# Antibody loops against small ribosomal subunit protein bS6

Target, bS6 from Eubacteriales: MKKYEAMYVFYPETSEEARNKFLDRIKSVIEAQEGKVTNTDDWGLRKLAYQIKFKTEGYYFLMNFEAEEAVILELTRIARITDVLLRHMIVTDEDK

Starting antibody Fv: VH: EVQLQQSGAELVRPGASVKLSCTASGFTYTDYQAHWVKQRPEQGLEWIGRIDTEYDDIRYAPKFQDKATITADTSSNTAYLQLSSLTSEDTAVYYCTRRDNDDSNGFQYWGQGTTLTVSS VL: DIQMTQTTSSLSASLGDRVTISCRASQDVEDELNWYQQKPDGTVKLLIYYADTLQSGVPSRFSGSGSGTDYSLTISNLEQEDIATYFCQQSYDIHRTFGGGTKLEIK

In silico complex, binder last:
């Protein structure tokens, strides 16, 4: 198990229901592989430092979790296929 | 093998509505969005919209917001495009499409197209 | 919406020629630019994605280039089977838009 941090930035137009479904899917994938969500931080709607795809705002959500590396591959696949996100990023937590 | 099988050609009267279908095999619409594209010779290819059944998210191009309704039935793995208040401008070939796998969001998979003719 | 412009609507060339088809976006699309081939029978095939990446199974005589607002598709060593209409498409925005198409004919 390694420690990870995921940042998900949704389009402002993505509904709360769609955001919640996406985040629930992410949590389910982590937990199904015996991973553990260790922290969630809902930053809400924020101004972007620069435009992404014509948007000046995005809905930010931060998640810290522990998982096997195979889980990261599946989370990345899920995030790439959907278009409800402006941006996604998963990094290792080097502070172990 | 990924395939998109569209319903047959339609001949309809102005003012009517029509519902076109696209049945997928080799994947499920819970995994990939269903997209619809219109083609008229003088206007080329126009993206109509797409449905994401996993997150219940439906998006339309502004031009089609009041013309098109996109739905899907995940149990039959079929996407639908309903067009209302038909006019001669709706005479076109309609394609369903799906994005490529992970590496790109280009439309790798296309149905055979459905010809819609709105006769005056 | 982002407008995609292909200023050349039709193009004539000879077998073996090298042809270049241009596409301009109304704003920076950050290389999220795709190229499609549509055969006369209506069959559509993805050729290039991310401006310059060749789709699997597409002949290497096809190549893409460009960045920002200006993109090009190049066909080297033109073959009879390359008779088609070529469309660019931006996929940067959720609201995908296509160029008007460039019809390629063989002399």
């Amino acid at each position: 198990m390694k420690k990870y941090e995921a940042m998900y930035v949704f389009y402002p137009e993505t509904s709360e229901e769609a955001r919640n479904k996406f985040l629930d899917r992410i949590k389910s994938v982590i937990e199904a592989q015996e991973g553990k969500v260790t922290n969630t931080d809902d930053w809400g709607l924020r101004k972007l430092a620069y435009q992404i795809k014509f948007k000046t705002e995005g809905y930010y959500f931060l998640m810290n979790f522990e998982a096997e590396e195979a889980v990261i591959l599946e989370l990345t696949r899920i995030a790439r296929i959907t278009d409800v996100l402006l941006r996604h990023m998963i990094v290792t937590d080097e502070d172990k | 093998e990924v395939q998109l099988q569209q319903s047959g050609a339609e001949l309809v009267r102005p003012g009517a509505s029509v519902k076109l279908s696209c049945t997928a095999s080799g994947f499920t619409y819970t995994d990939y969005q269903a997209h619809w594209v219109k083609q008229r010779p003088e206007q080329g290819l126009e993206w109509i919209g797409r449905i994401d059944t996993e997150y219940d998210d439906i998006r339309y191009a502004p031009k089609f917001q009041d013309k098109a309704t996109i739905t899907a039935d995940t149990s039959s793995n079929t996407a639908y495009l309903q067009l209302s208040s038909l006019t001669s401008e709706d005479t076109a070939v309609y394609y369903c499409t799906r994005r490529d796998n992970d590496d790109s969001n280009g439309f790798q998979y296309w149905g055979q197209g459905t010809t819609l003719t709105v006769s005056s | 919406d982002i407008q995609m412009t292909q200023t050349t609507s039709s193009l004539s060339a000879s077998l073996g020629d090298r042809v270049t088809i241009s596409c301009r976006a109304s704003q920076d699309v950050e290389d999220e630019l795709n190229w499609y081939q549509q055969k006369p029978d209506g069959t559509v095939k993805l050729l290039i994605y991310y401006a310059d990446t060749l789709q699997s199974g597409v002949p290497s005589r096809f190549s893409g280039s460009g960045s920002g607002t200006d993109y090009s598709l190049t066909i080297s060593n033109l073959e009879q089977e390359d008779i088609a209409t070529y469309f660019c498409q931006q996929s940067y925005d959720i609201h995908r838009t296509f160029g008007g198409g460039t019809k390629l004919e063989i002399k």

The site combines helix residues (Ala18, Lys21, Phe22, Arg25, Arg77, Arg80, Ile81) with loop residues (Tyr11, Glu13, Thr14, Ser15, Lys53, Phe54, Thr82, Asp83, Val84). Antibody residues are marked heavy or light, and all others belong to the target. Numbering is sequential along each chain.

Every structure and outcome here comes from a prediction model and may not reflect real binding. Each design is built on the running best, and its mutations are kept only if it takes over that role.

## The CDR3 loops

Q: In the starting design, light Ile94 packs against Tyr11, while heavy Asn105 and light Glu32 make no steady contact. What happens to predicted binding with heavy Asn105Leu, light Glu32Asp and light Ile94Val?

A: It improves, and this design becomes the running best. Heavy Leu105 rests on Ile81, a natural hydrophobic pairing. Light Val94 packs against Tyr11 and Asp83 and hydrogen-bonds to Tyr11 through its backbone, while light Asp32 makes no steady contact. This design alone cannot divide the credit.

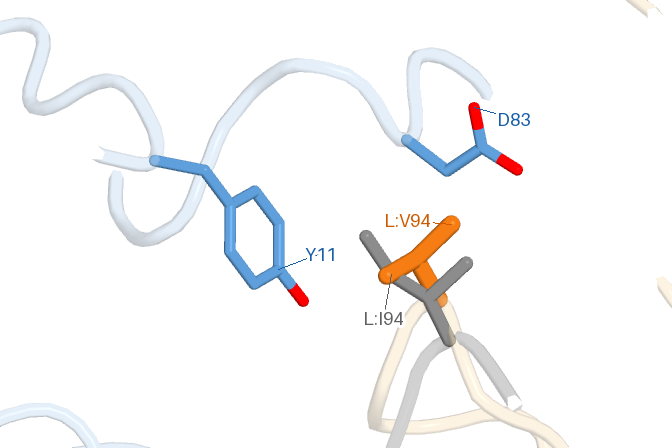
Light Ile94Val beside Tyr11 and Asp83, with the old side chain gray, the new one orange and target residues blue. Only one of the repeated predictions is pictured each time, with dashes for its possible hydrogen bonds; the discussion ignores those that don't recur across predictions.

Q: Light Val94 now sits against Tyr11 and Asp83. Which way does predicted affinity move with the reversal, light Val94Ile?

A: Sharply downward. Isoleucine keeps the same contacts, but heavy Tyr55 and heavy Asp57 lose their packing on Val84. The extra carbon may crowd a tight spot and nudge the antibody aside. This suggests that valine contributes to the earlier gain.

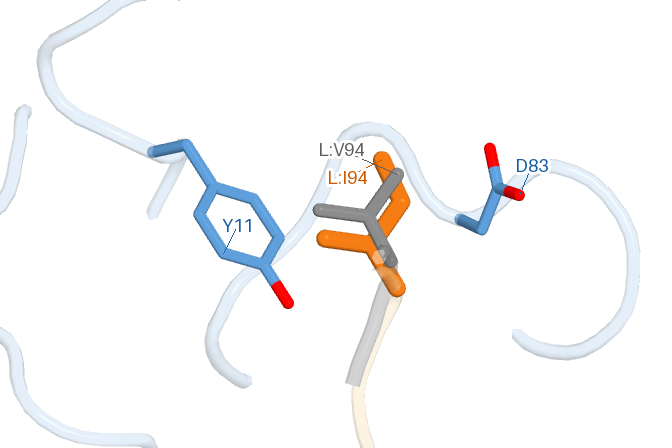
Light Val94Ile beside Tyr11 and Asp83.

Q: Heavy Asp103 forms a salt bridge with Arg77, heavy Leu105 packs on Ile81, and light Tyr50 grazes Arg80. Do heavy Asp103Tyr, heavy Leu105Gly and light Tyr50Arg disrupt the modelled association?

A: Yes, severely. Heavy Tyr103 lies against Arg80, heavy Gly105 has no steady contact, and light Arg50 only brushes Arg80. Losing a charge pair and a hydrophobic contact could both matter, as could placing arginine near arginine.

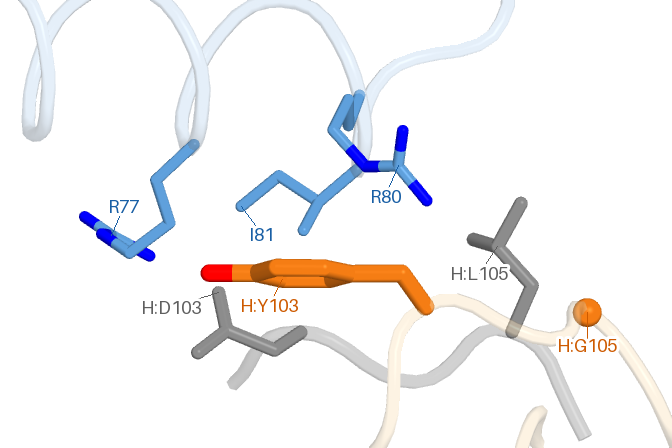
Heavy Asp103Tyr and heavy Leu105Gly with Arg77, Arg80 and Ile81.

## Heavy CDR2 and the surrounding loops

Q: Heavy Arg50 pairs with Asp83, heavy Tyr55 packs against Ala18, Lys21, Phe22, Thr82 and Val84, and light Tyr50 skims Arg80. Would a design with heavy Arg50Tyr, heavy Tyr55Phe and light Tyr50Asp be expected to bind less well than the running best?

A: Yes, much less well. Heavy Tyr50 touches Asp83 but cannot offset its charge, and heavy Arg99 takes up the salt bridge. Heavy Phe55 keeps only Lys21 and Phe22, and light Asp50 hardly reaches Arg80. The ring's reduced packing may be part of the cost.

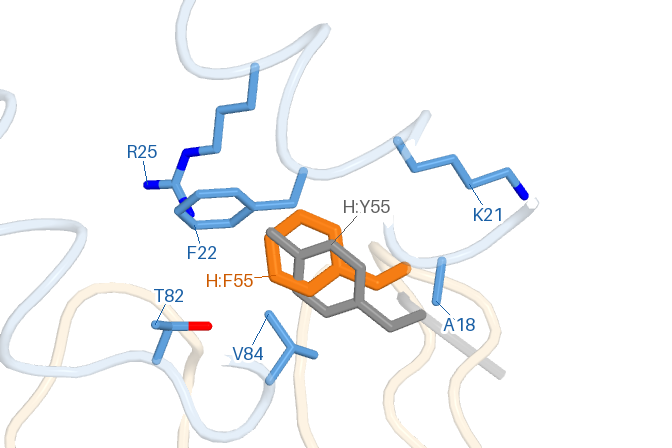
Heavy Tyr55Phe among Ala18, Lys21, Phe22, Arg25, Thr82 and Val84.

Q: Heavy Tyr55 spans the patch around Phe22, heavy Asp102 has no steady partner, and light Tyr50 just reaches Arg80. What happens to predicted binding with heavy Tyr55Asn, heavy Asp102Glu and light Tyr50Gly?

A: It gets much weaker. The model finds no reliable placement, so new contacts cannot be read. Asparagine is probably too small and polar to replace the ring, though the other mutations may contribute.

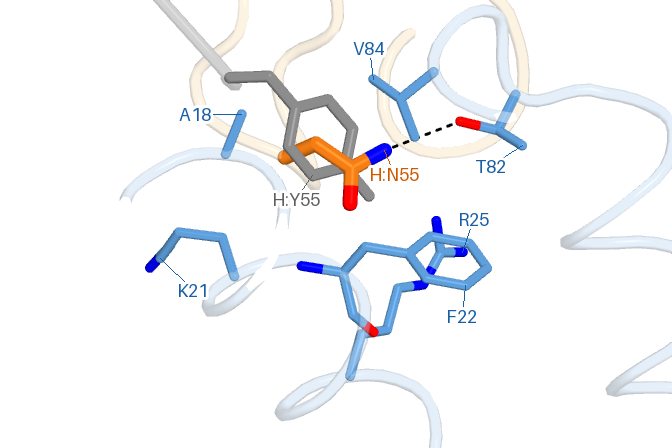
Heavy Tyr55Asn with Ala18, Lys21, Phe22, Arg25, Thr82 and Val84.

Q: Heavy Arg50 and heavy Asp103 make salt bridges to Asp83 and Arg77, respectively, while heavy Ser104 has no steady contact. Where does computed affinity go with heavy Arg50Trp, heavy Asp103Ser and heavy Ser104Ala?

A: Far downward, and the complex has no dependable arrangement. Neither tryptophan nor serine can form a salt bridge, so lost charge pairing is a plausible cause.

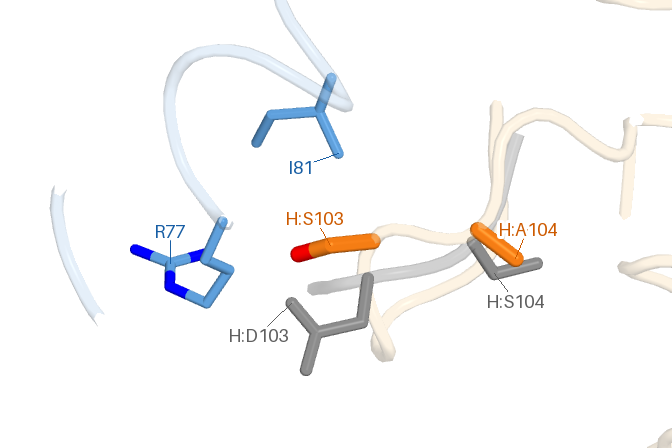
Heavy Asp103Ser and heavy Ser104Ala near Arg77 and Ile81, with the variant laid onto the earlier design's pose.

Q: Heavy Tyr55 covers the Phe22 patch, heavy Arg59 hydrogen-bonds to Thr14, and light Tyr92 holds Lys53 by packing and a backbone hydrogen bond. Do heavy Tyr55Lys, heavy Arg59Lys and light Tyr92Arg disrupt the predicted association?

A: Yes, badly, leaving the binding geometry uncertain. Heavy Lys55 would bring positive charge toward Lys21, and light Arg92 would do likewise at Lys53. Repulsion may therefore add to the loss of aromatic packing.

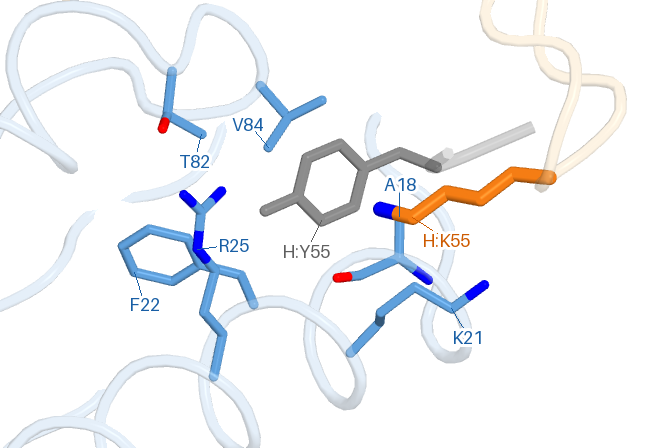
Heavy Tyr55Lys near Ala18, Lys21, Phe22, Arg25, Thr82 and Val84, with the variant laid onto the earlier design's pose.

## Light CDR3 and the neighboring heavy loops

Q: Heavy Gln33 hydrogen-bonds to Asp83, light Gln27 brushes Lys53 and Phe54, and light Tyr92 sits against Lys53. Would heavy Gln33Tyr, light Gln27Tyr and light Tyr92Leu leave predicted binding weaker than in the running best?

A: Yes, far weaker. Yet heavy Tyr33 still bonds to Asp83, light Leu92 keeps its hold on Lys53, and light Tyr27 adds a bond to the Lys53 backbone. Heavy Tyr55 moves from Ala18 toward Glu17, hinting at an altered fit, but the contacts do not clearly explain the loss.

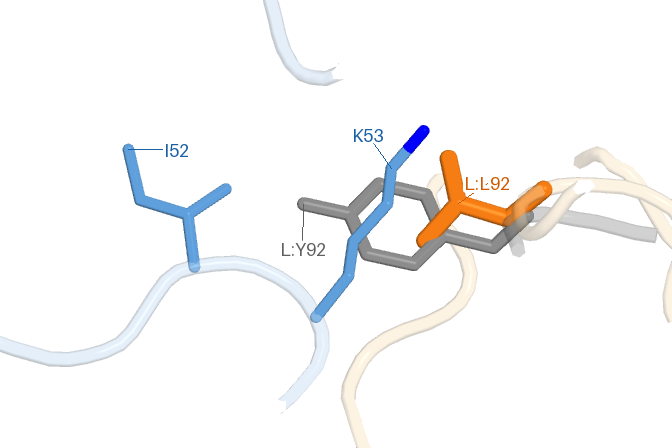
Light Tyr92Leu beside Ile52 and Lys53.

Q: Heavy Arg59 bonds to Thr14, light Asp93 bonds to Tyr11 and packs on Lys53, and light Val94 meets Tyr11 and Asp83. What happens to modelled binding with heavy Arg59Leu, light Asp93Tyr and light Val94Ala?

A: It weakens greatly, with no trustworthy pose to inspect. Leucine has no side-chain hydrogen bond to offer, tyrosine removes a negative charge beside Lys53, and alanine fills less space. Any of these could be responsible.

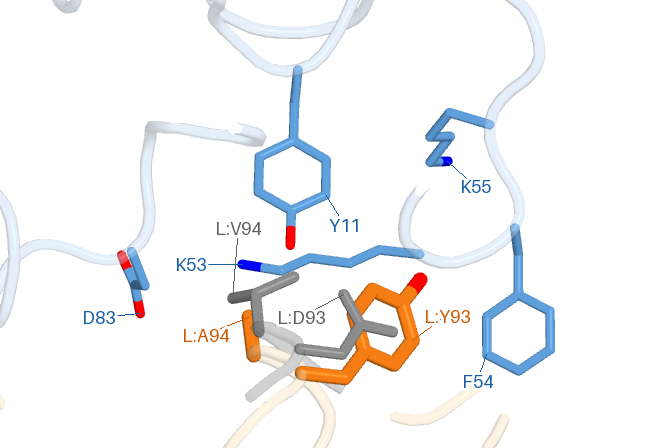
Light Asp93Tyr and light Val94Ala with Tyr11, Lys53, Phe54, Lys55 and Asp83.

Q: Heavy Leu105 packs against Ile81. In which direction does expected affinity move with heavy Leu105Ile alone?

A: Downward. Isoleucine makes no steady target contact, and heavy Asp103 loses its salt bridge to Arg77. The isomers are similarly hydrophobic, so shape probably matters: branching nearer the backbone may keep isoleucine from reaching Ile81.

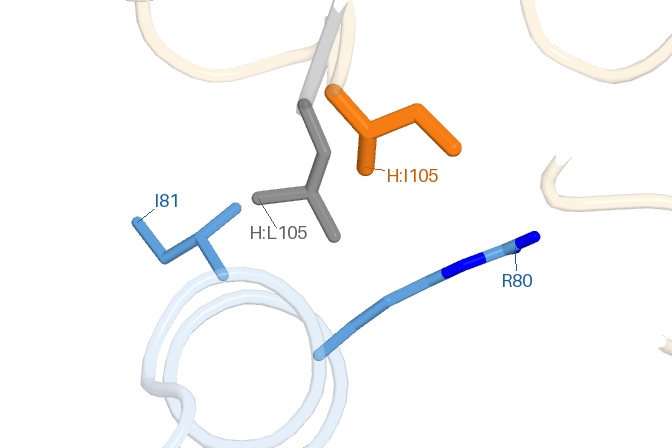
Heavy Leu105Ile near Arg80 and Ile81.

Q: Heavy Ser104 has no steady partner, light Asp93 contacts Tyr11 and Lys53, and light Val94 contacts Tyr11 and Asp83. Do heavy Ser104Asn, light Asp93Thr and light Val94Leu disrupt the computed association?

A: Yes, substantially, and the antibody shifts on the target. Light Thr93 packs on Phe54, light Leu94 retains only Asp83, and heavy Asn104 makes no steady contact. Both light residues let go of Tyr11, suggesting that it helps fix the loop's position.

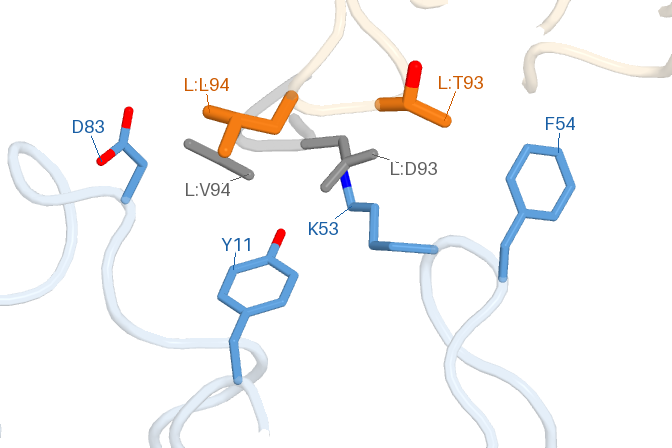
Light Val94Leu and light Asp93Thr with Tyr11, Lys53, Phe54 and Asp83.

Q: Heavy Arg59 bonds to Thr14, heavy Asp103 pairs with Arg77, and light Asp93 touches Tyr11 and Lys53. Would a design with heavy Arg59Lys, heavy Asp103Tyr and light Asp93Ser be predicted to bind less well than the running best?

A: Yes, by a wide margin, and the model cannot place it with confidence. Removing acidic side chains beside Arg77 and Lys53 may spoil the charge match, although the lysine swap cannot be excluded.

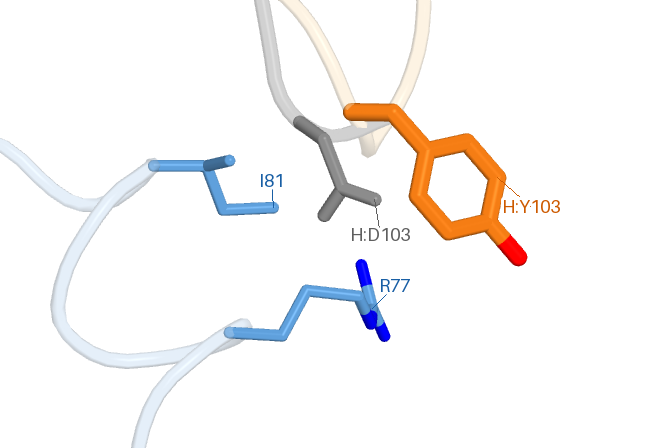
Heavy Asp103Tyr near Arg77 and Ile81.

Q: Heavy Tyr55 lies across the Phe22 patch, heavy Asp103 pairs with Arg77, and light Val94 rests on Tyr11 and Asp83. What happens to predicted binding with heavy Tyr55Gly, heavy Asp103His and light Val94Thr?

A: It falls steeply. Heavy Gly55 has no steady contact, and heavy His103 merely grazes Ile81. Light Thr94 adds hydrogen bonds to Tyr11 and the Asp83 backbone, but these apparently cannot offset what the design gives up.

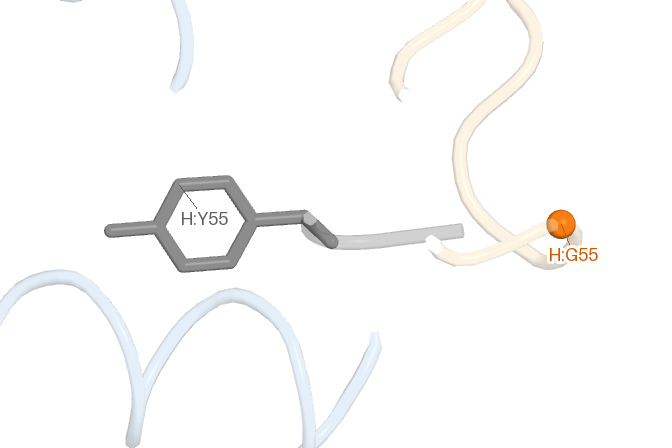
Heavy Tyr55Gly, with the old binder laid onto the new pose and no target residue close enough to draw.

Q: Light Val94 packs on Tyr11 and Asp83, with a backbone bond to Tyr11. Which way does modelled affinity move with light Val94Ser alone?

A: Downward. Serine keeps those contacts, while heavy Asp103 loses its salt bridge to Arg77. A smaller, polar side chain may fill the space less snugly. Together with the isoleucine result, this suggests a narrow size preference.

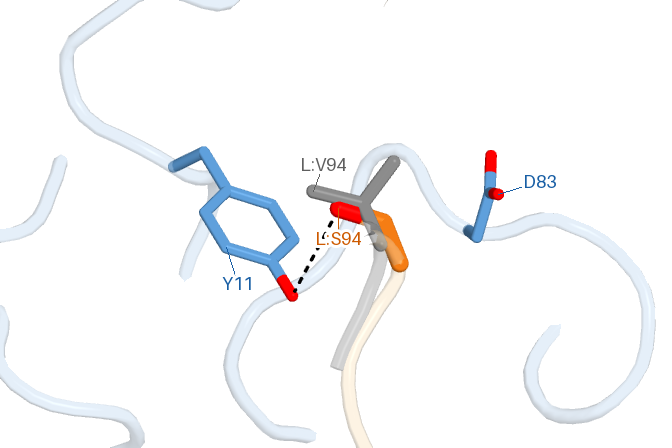
Light Val94Ser beside Tyr11 and Asp83.

## Across the heavy-chain loops

Q: Heavy Arg50 pairs with Asp83, heavy Glu54 has a salt bridge to Arg25 and a backbone bond to Lys21, and heavy Arg99 skims Ile81. Do heavy Arg50Val, heavy Glu54His and heavy Arg99Leu disrupt the predicted association?

A: Yes, strongly, and no convincing pose emerges. The likely cost is the removal of the charged partners of Asp83 and Arg25, though their separate effects are unknown.

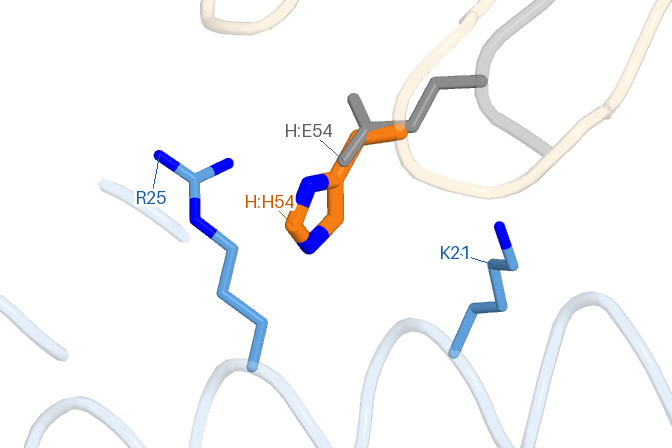
Heavy Glu54His beside Lys21 and Arg25.

Q: Heavy Tyr29, in CDR1, makes no steady target contact. Would the heavy Tyr29Ser design be expected to bind less well than the running best?

A: No, it is predicted to bind better, and it becomes the running best. Serine makes no steady contact either. Elsewhere, heavy Arg99 bonds to the Ile81 backbone, heavy Asp102 pairs with Arg25, and light Arg96 packs on Asp83, while heavy Asp103 releases Arg77. The effect appears indirect; perhaps removing the ring lets nearby loops settle differently.

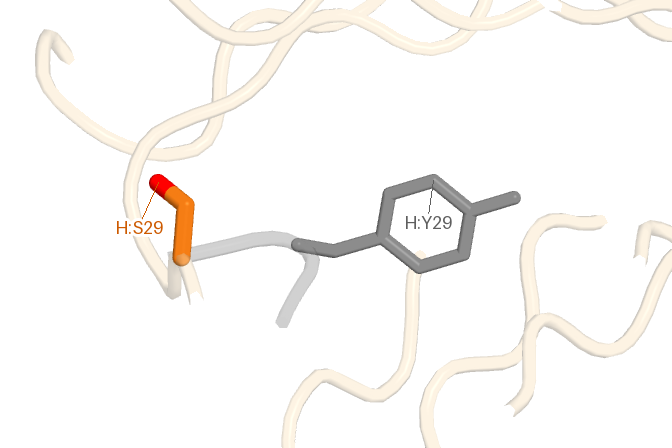
Heavy Tyr29Ser, with the old binder laid onto the new pose and no target residue near enough to draw.

Q: In this running best, heavy Leu105 still packs on Ile81. What happens to computed binding with heavy Leu105Glu?

A: It gets weaker. Glutamate only brushes Arg80 and Ile81, forming no salt bridge with the arginine. A carboxylate probably makes a poor substitute for leucine's nonpolar tip against Ile81.

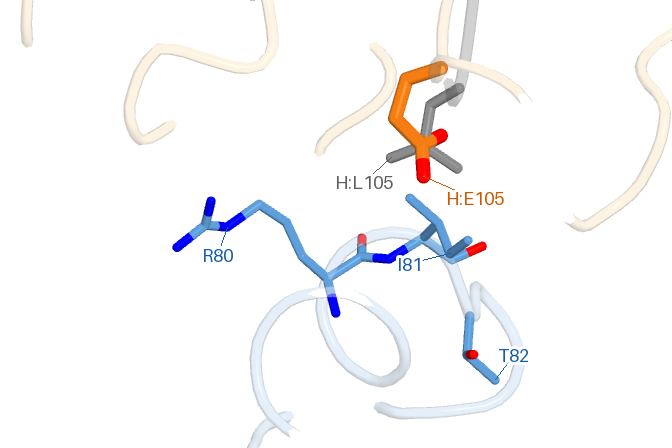
Heavy Leu105Glu near Arg80, Ile81 and Thr82.

## What this target wants from a binder

The best design overall carries heavy Tyr29Ser, heavy Asn105Leu, light Glu32Asp and light Ile94Val. It is predicted to bind far better than the start, with a confidently modelled interface.

Its sequence: VH: EVQLQQSGAELVRPGASVKLSCTASGFTSTDYQAHWVKQRPEQGLEWIGRIDTEYDDIRYAPKFQDKATITADTSSNTAYLQLSSLTSEDTAVYYCTRRDNDDSLGFQYWGQGTTLTVSS VL: DIQMTQTTSSLSASLGDRVTISCRASQDVEDDLNWYQQKPDGTVKLLIYYADTLQSGVPSRFSGSGSGTDYSLTISNLEQEDIATYFCQQSYDVHRTFGGGTKLEIK

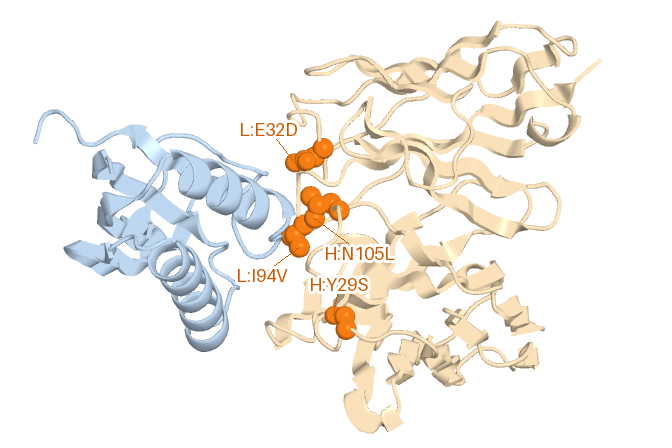
The whole final complex, with the target pale blue, the binder pale orange and side chains that differ from the start as orange spheres.

Single mutations give the clearest guidance. The predictions favor valine at light 94, against Tyr11 and Asp83, over larger isoleucine or smaller serine. At heavy 105 they favor leucine against Ile81, over isoleucine or glutamate. At heavy 29, outside the contact surface, serine is preferred to tyrosine.

Evidence for the other positions comes from combined mutations and is less certain. The predictions favor keeping the heavy Tyr55 ring across the Phe22 patch and surrounding Asp83 with positive or hydrogen-bonding partners: heavy Arg50, light Arg96 and heavy Gln33. They also favor retaining heavy Arg59 at Thr14, light Asp93 at Tyr11 and Lys53, light Tyr92 at Lys53, and acidic heavy-chain residues near Arg25 and Arg77.

The predictions argue against stripping out charge pairs, placing positive groups beside the target's lysines and arginines, and assuming that similar side chains or extra hydrogen bonds will preserve a close fit.